Q: The target is the conjugal transfer protein TraJ from Enterobacteriaceae.

Target sequence: MVIIDPIYITHLRKIFPEISEAKLEVLTLFVYGMARKNIATLKGVSVQAVSKSLRELCDIYGVSNHDGLKTIYAIRLDLHNHLDLCS

Starting nanobody, numbered sequentially along the chain: QVQLVESGGGVVQTGDSLMLSCTVSGHTSSIKWMGWFRQTPRKQREFVAAIMSRIGLPIYGNSVKGRFTVSRDNAKNMVYLRMNSLKPEDTAVYFCAVGLTNDVPAYSGGDGTYWGQGTQVTVSS

Here is the predicted structure of the unmutated complex.
């Protein structure tokens, strides 16, 4: 099972407060370019479970496809940095 | 195209700390992540820790949570693994690895993954 460094995940949870840590990890790994198959293997879940999490994230953030999640992630990080809350 | 040289392995006691180093050379501009895997004789190679290159995001295997720290020195093209609170179950051959895609492998790498020779870490009780 893979976990994001606690310093990073604590910061990311402030940027994405509406989702669980488990969903936030899947989102982050996906946005950084990891294939769903490898996310699933590293997290110890099925590929279907990863795909379901990504679909739920699309619903939460109002995007039509998984690539839209990359845009949402980038915008949230940018807004947070612009408000001087990142570091 | 990419060469990796590991150092720092050895025999230590339970509770000790140890730092592994890996020098990465060759076509390093294409590297997307740098990390560490480990293997015991009867098991597949397992993921230990990695840094995603673009923003330096560290990720860890659950078995090393809170005990190991991965870091890098981009100026020297080095990646490090600091291992604290070592346990006998941490005994393994540790491999440095880098990947040319953002797709960090779980056990062993596919296309675009380069591996070091491995360095033995032995933790005595």

A: All structures and outcomes here come from computational prediction, not from an assay.

Q: Should I worry about what I59P+N102E+D103P+Y107L does to binding?

A: Yes, binding is predicted to worsen greatly, and no reliable pose emerges. In the starting design, I59 rests on target V2 and I4, and Y107 on target T41. N102 and D103 in CDR3 hydrogen-bond to the target backbone at Y32 and A35, with D103 also bonding to target N38. Proline cannot donate a backbone hydrogen bond, which may matter, but no mutation can be singled out.

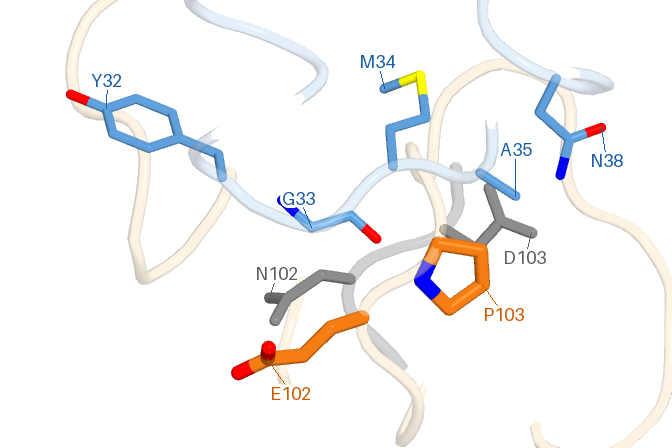
D103P and N102E laid onto the starting pose near target Y32, A35 and N38, with old side chains gray, new ones orange and target residues blue. Dashes in these pictures mark polar contacts in a single prediction; a bond that most other predictions lack is treated as absent in the text.

Q: Would L57P be expected to raise or lower binding?

A: Raise it, most likely. This CDR2 leucine lies against target Y8 and Y32. Proline keeps both and adds target I4, while binder M52 reaches target L29. The extra nonpolar contact seems to outweigh a lost hydrogen bond from binder G56 to target Y8. This design becomes the template for further mutations.

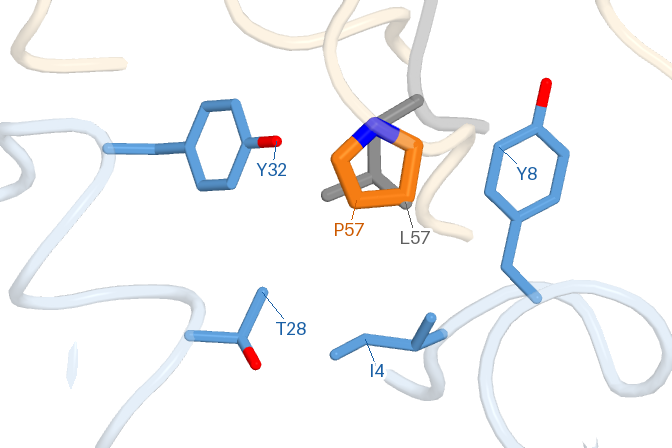
L57P beside target I4, Y8 and Y32.

Q: Is P58N+D103L+A106H+Y107G predicted to bind more strongly?

A: No, it appears to bind far more weakly, with no dependable pose. In the template, P58 pairs backbone to backbone with target D5, A106 sits on target T41 and L42, and Y107 also meets T41. Leucine cannot replace D103's side-chain hydrogen bonding, though any of the mutations could be responsible.

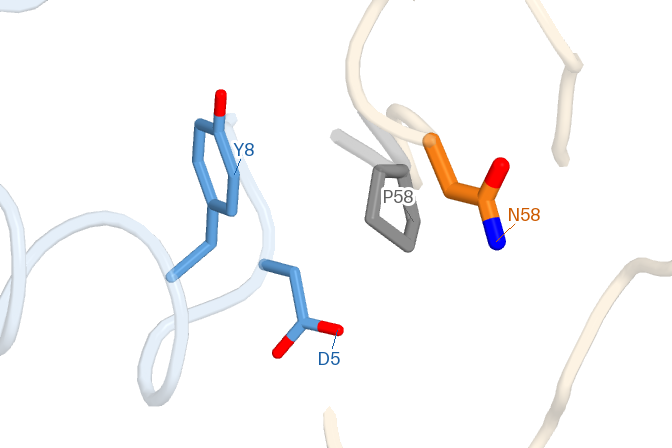
P58N beside target D5 and Y8.

Q: Does binding rise after M52F?

A: No, it is predicted to fall. Methionine in CDR2 touches target L29, Y32 and M34, whereas phenylalanine keeps only Y32. Binder R54 and N102 gain contact with that tyrosine, but binder A106 loses its backbone hydrogen bond to target N38. The rigid ring may fit poorly among its current neighbours.

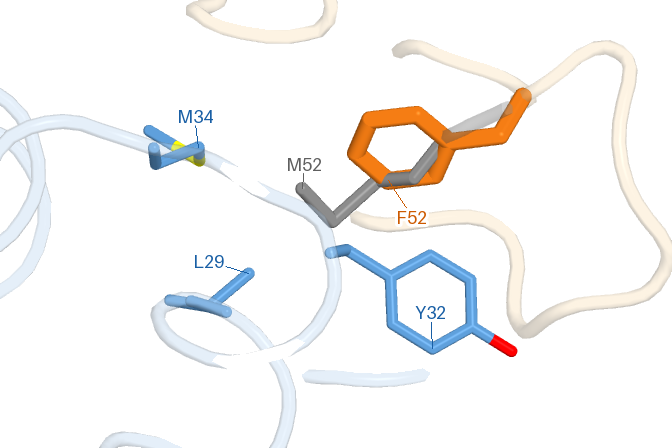
M52F near target L29, Y32 and M34.

Q: Is N102F a cause for concern?

A: Yes, binding is predicted to worsen. Asparagine rests against target G33, and phenylalanine adds target Y32, but the bond from binder A106 to target N38 again disappears. Bulk here may nudge the rest of CDR3 out of position.

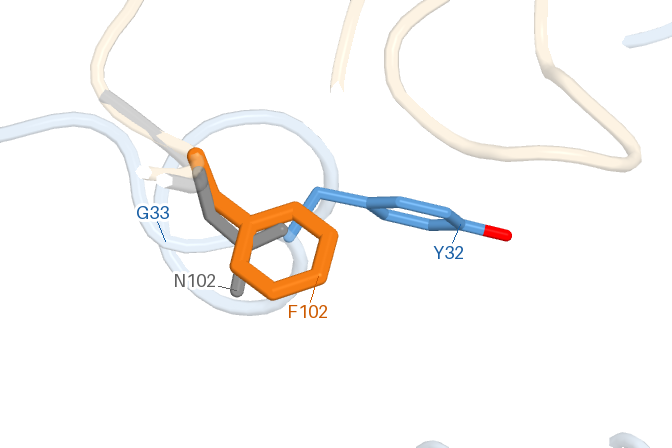
N102F beside target Y32 and G33.

Q: Which way would M52V+D103T+V104Y+A106H be expected to move binding?

A: Sharply down, most likely, and the complex cannot be placed reliably. M52, D103 and V104 all touch target M34 in the template, so that patch changes from several sides while A106 grows beside target T41 and L42. Crowding and lost hydrogen bonds are plausible but inseparable causes.

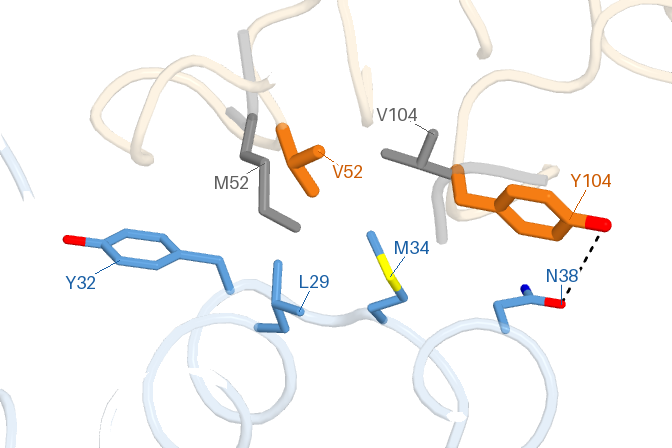
V104Y and M52V around target L29, Y32, M34 and N38.

Q: Is the I59Y variant predicted to bind more strongly?

A: No, it appears far weaker, with no trustworthy pose. This CDR2 isoleucine nestles among target V2, I4 and L29. Tyrosine is probably too large for that nonpolar space, and it could disturb the backbone pairing on either side, where binder P58 and Y60 meet target D5 and I3.

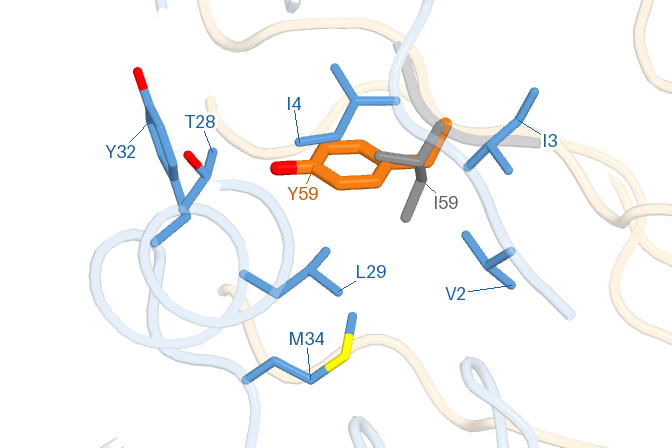
I59Y among target V2, I4 and L29.

Q: Does binding rise after P57V?

A: No, predicted binding falls steeply. Valine keeps target Y8 and Y32 but loses proline's contact with target I4. Binder M52 also leaves target L29, and binder A106 loses its bond to target N38. Although similar to proline in size, valine branches next to the backbone and may seat the loop differently.

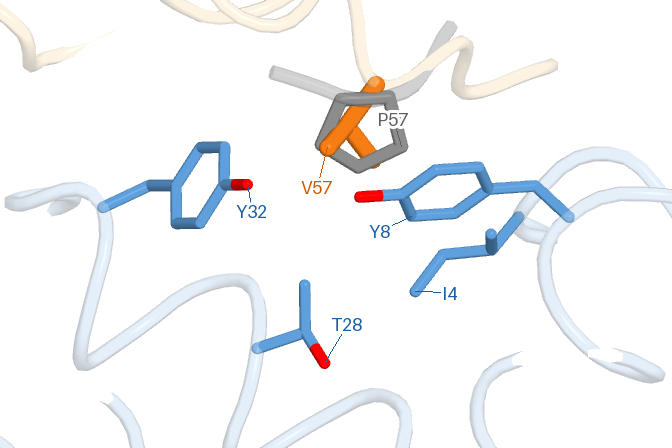
P57V beside target I4, Y8 and Y32.

Q: Should P105L worry me?

A: Yes, binding is predicted to worsen. Proline only grazes target N38, and leucine only grazes target L42. Binder N102 and D103 gain some contact, but D103's packing on target A35, I59's on target L29 and A106's bond to target N38 are lost. Proline's role is probably to hold CDR3 in shape.

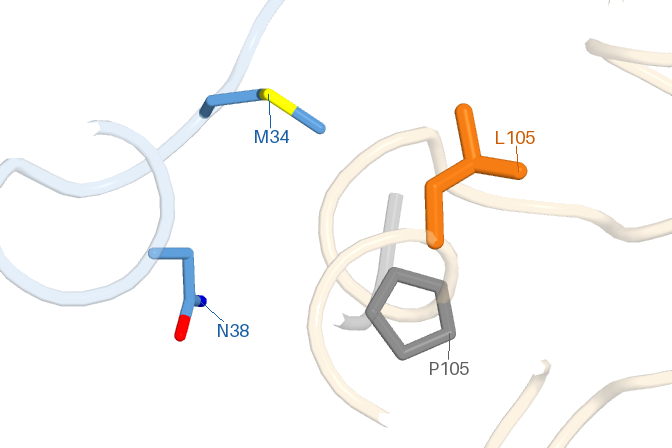
P105L near target M34 and N38.

Q: Would M52L be expected to raise or lower binding?

A: Neither; it would likely leave binding about unchanged, so the template keeps methionine. Like phenylalanine, leucine retains target Y32 and gives up target L29 and M34. Those losses alone therefore seem not to explain the predicted drop with M52F.

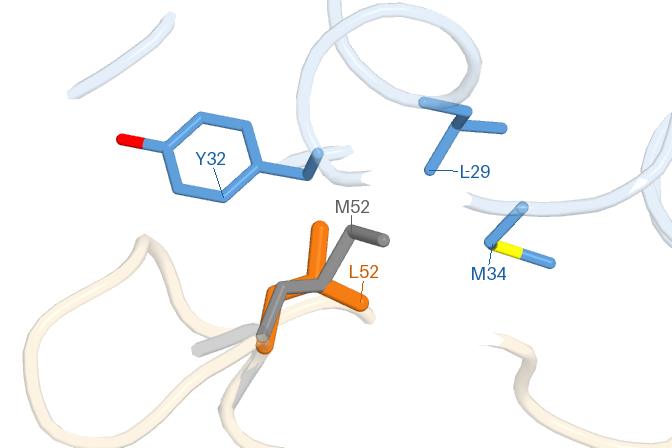
M52L near target L29, Y32 and M34.

Q: Is the I55T variant predicted to bind more strongly?

A: Yes, it appears to, and it becomes the template, retaining P57. This CDR2 isoleucine has no consistent contact with the target, and threonine merely brushes target Y8. A smaller, polar side chain may suit an exposed spot, but the contacts do not explain the gain.

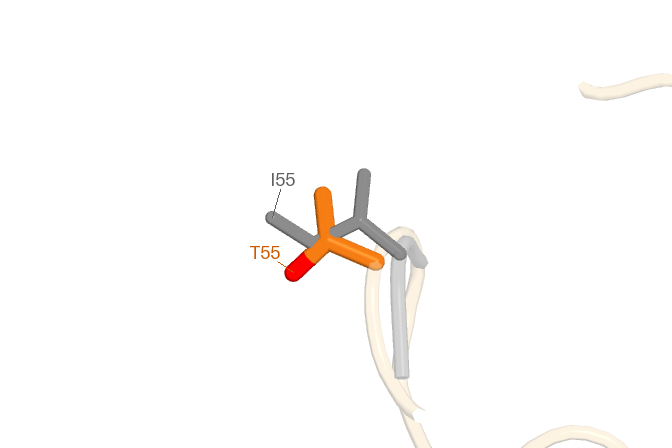
I55T, with no target residue close enough to be drawn.

Q: Does binding rise after M52F+S53R+P57L+N102G?

A: Yes, it is predicted to rise, and this set joins T55 in the template. F52 touches only target Y32, and R53 has no steady contact where serine brushed that tyrosine. The restored L57 keeps proline's contacts with target I4, Y8 and Y32, while G102 lightly skims target Y32, G33 and M34.

Binder T55 now packs against target Y32 and hydrogen-bonds to it. Binder I59 trades target V2 and L29 for I3, and binder F47 also leaves V2. No one mutation can take the credit, but since M52F fared worse alone, its neighbours seem to matter.

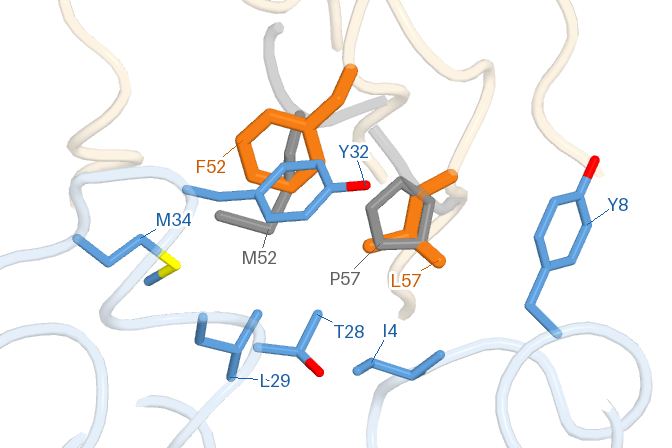
P57L and M52F near target I4, Y8, L29, Y32 and M34.

Q: Should I be concerned about G56M?

A: Yes, binding is predicted to worsen. In this template, the CDR2 glycine again makes a backbone hydrogen bond to target Y8, whereas methionine hardly reaches that residue. Glycine may permit a turn that residues with side chains adopt less easily.

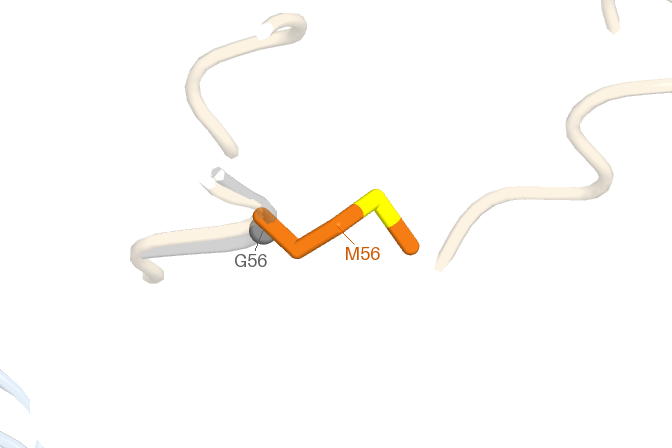
G56M, with no target residue close enough to be drawn.

Q: Relative to the template, would L57I be expected to raise or lower binding?

A: Lower it, most likely. Isoleucine holds target Y8 and Y32 but loses target I4. Binder F52 gains target L29, while framework K65 loses its hydrogen bond to the backbone of target V2. Valine also lost I4, suggesting that branching next to the backbone suits this position poorly.

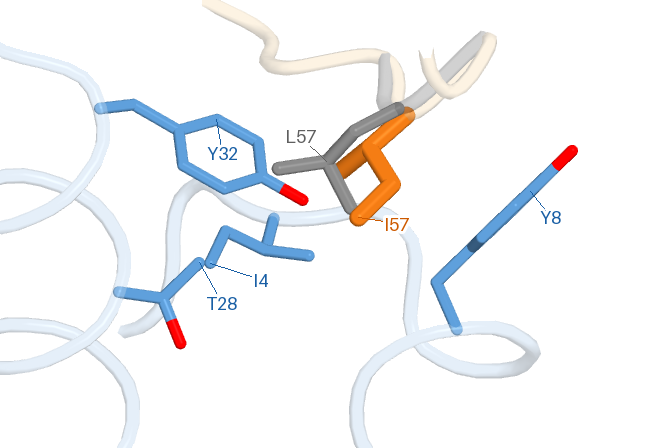
L57I beside target I4, Y8 and Y32.

Q: Is F52Y+I59F+G102R+P105I predicted to bind more strongly?

A: No, it appears far weaker, without a credible pose. The set adds a hydroxyl beside target Y32, a ring beside target I3 and I4, and a long charged side chain near target G33, and it removes CDR3's proline. The ring at 59 echoes I59Y, but the cause is not isolated.

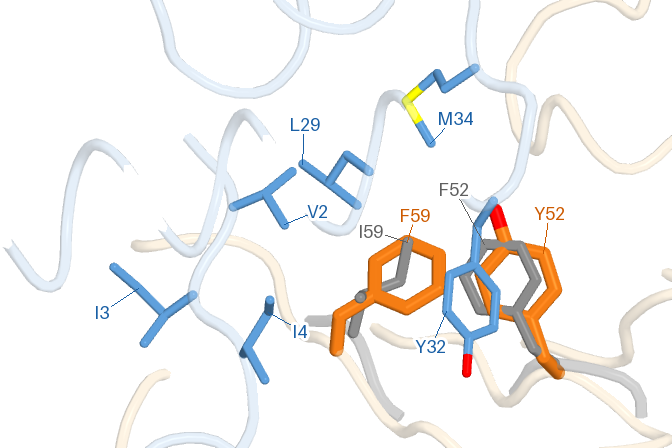
I59F and F52Y near target I3, I4, L29 and Y32.

Q: Does binding rise after G102L?

A: No, predicted binding falls sharply. Leucine presses on target Y32 and G33, which glycine only skims, but binder D103 loses its backbone hydrogen bond with target G33, and binder I59 leaves target I3. As with N102F, bulk seems to keep CDR3 from settling against the target.

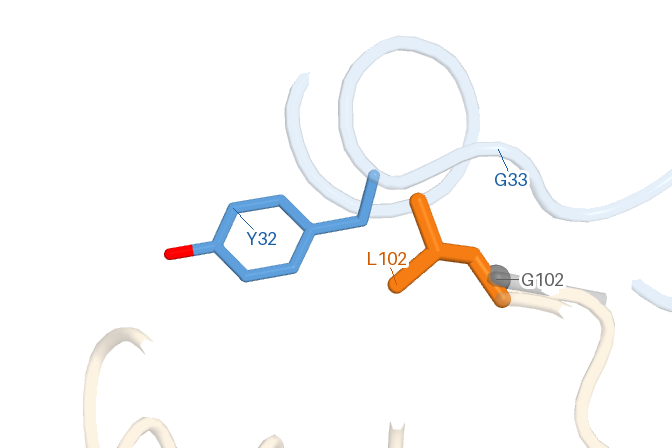
G102L beside target Y32 and G33.

Q: Is G56Y anything to worry about?

A: Yes, binding is predicted to worsen. Tyrosine, like methionine, gives up the backbone bond to target Y8 for only a faint touch. L57P fared well despite losing that bond, so glycine's value may lie as much in the loop shape it allows.

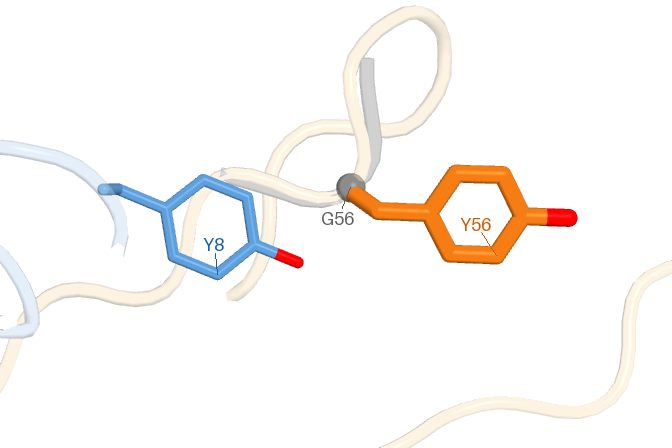
G56Y near target Y8.

Q: Which design comes out best overall?

A: The one carrying M52F+S53R+I55T+N102G, with position 57 back at leucine. It is predicted to bind far better than the start, through a confidently modelled interface.

Final sequence: QVQLVESGGGVVQTGDSLMLSCTVSGHTSSIKWMGWFRQTPRKQREFVAAIFRRTGLPIYGNSVKGRFTVSRDNAKNMVYLRMNSLKPEDTAVYFCAVGLTGDVPAYSGGDGTYWGQGTQVTVSS

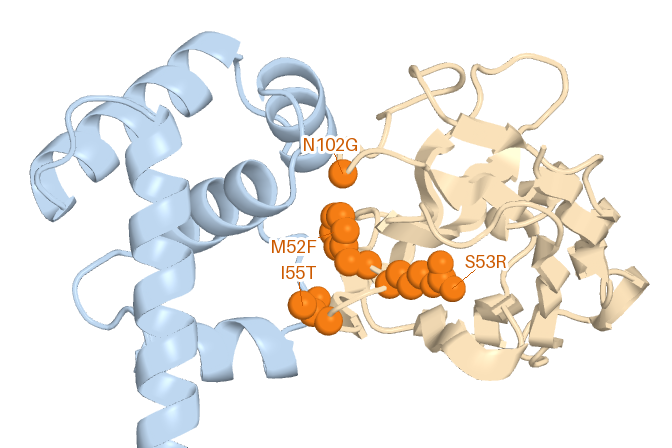
The whole final complex, with the target pale blue, the binder pale orange and side chains that differ from the start as orange spheres.

Q: What does this target want from a binder?

A: The predictions favor backbone pairing of binder P58 and Y60 with target D5 and I3, with isoleucine between them at 59. They favor leucine or proline at 57, against target I4, Y8 and Y32, and glycine at 56. Target Y32 is also met by a small polar threonine at 55 and a nonpolar side chain at 52, where phenylalanine gains only alongside other mutations.

In CDR3, the best model has glycine at 102, proline at 105, and D103 hydrogen-bonding to target G33, A35 and N38. Binder V104 covers target M34, and binder A106, Y107 and F47 cover target T41 and L42, although these residues and D103 are never tested singly.

The predictions argue against aromatic rings at 59, valine or isoleucine at 57, large side chains at 56 or 102, and replacing P105.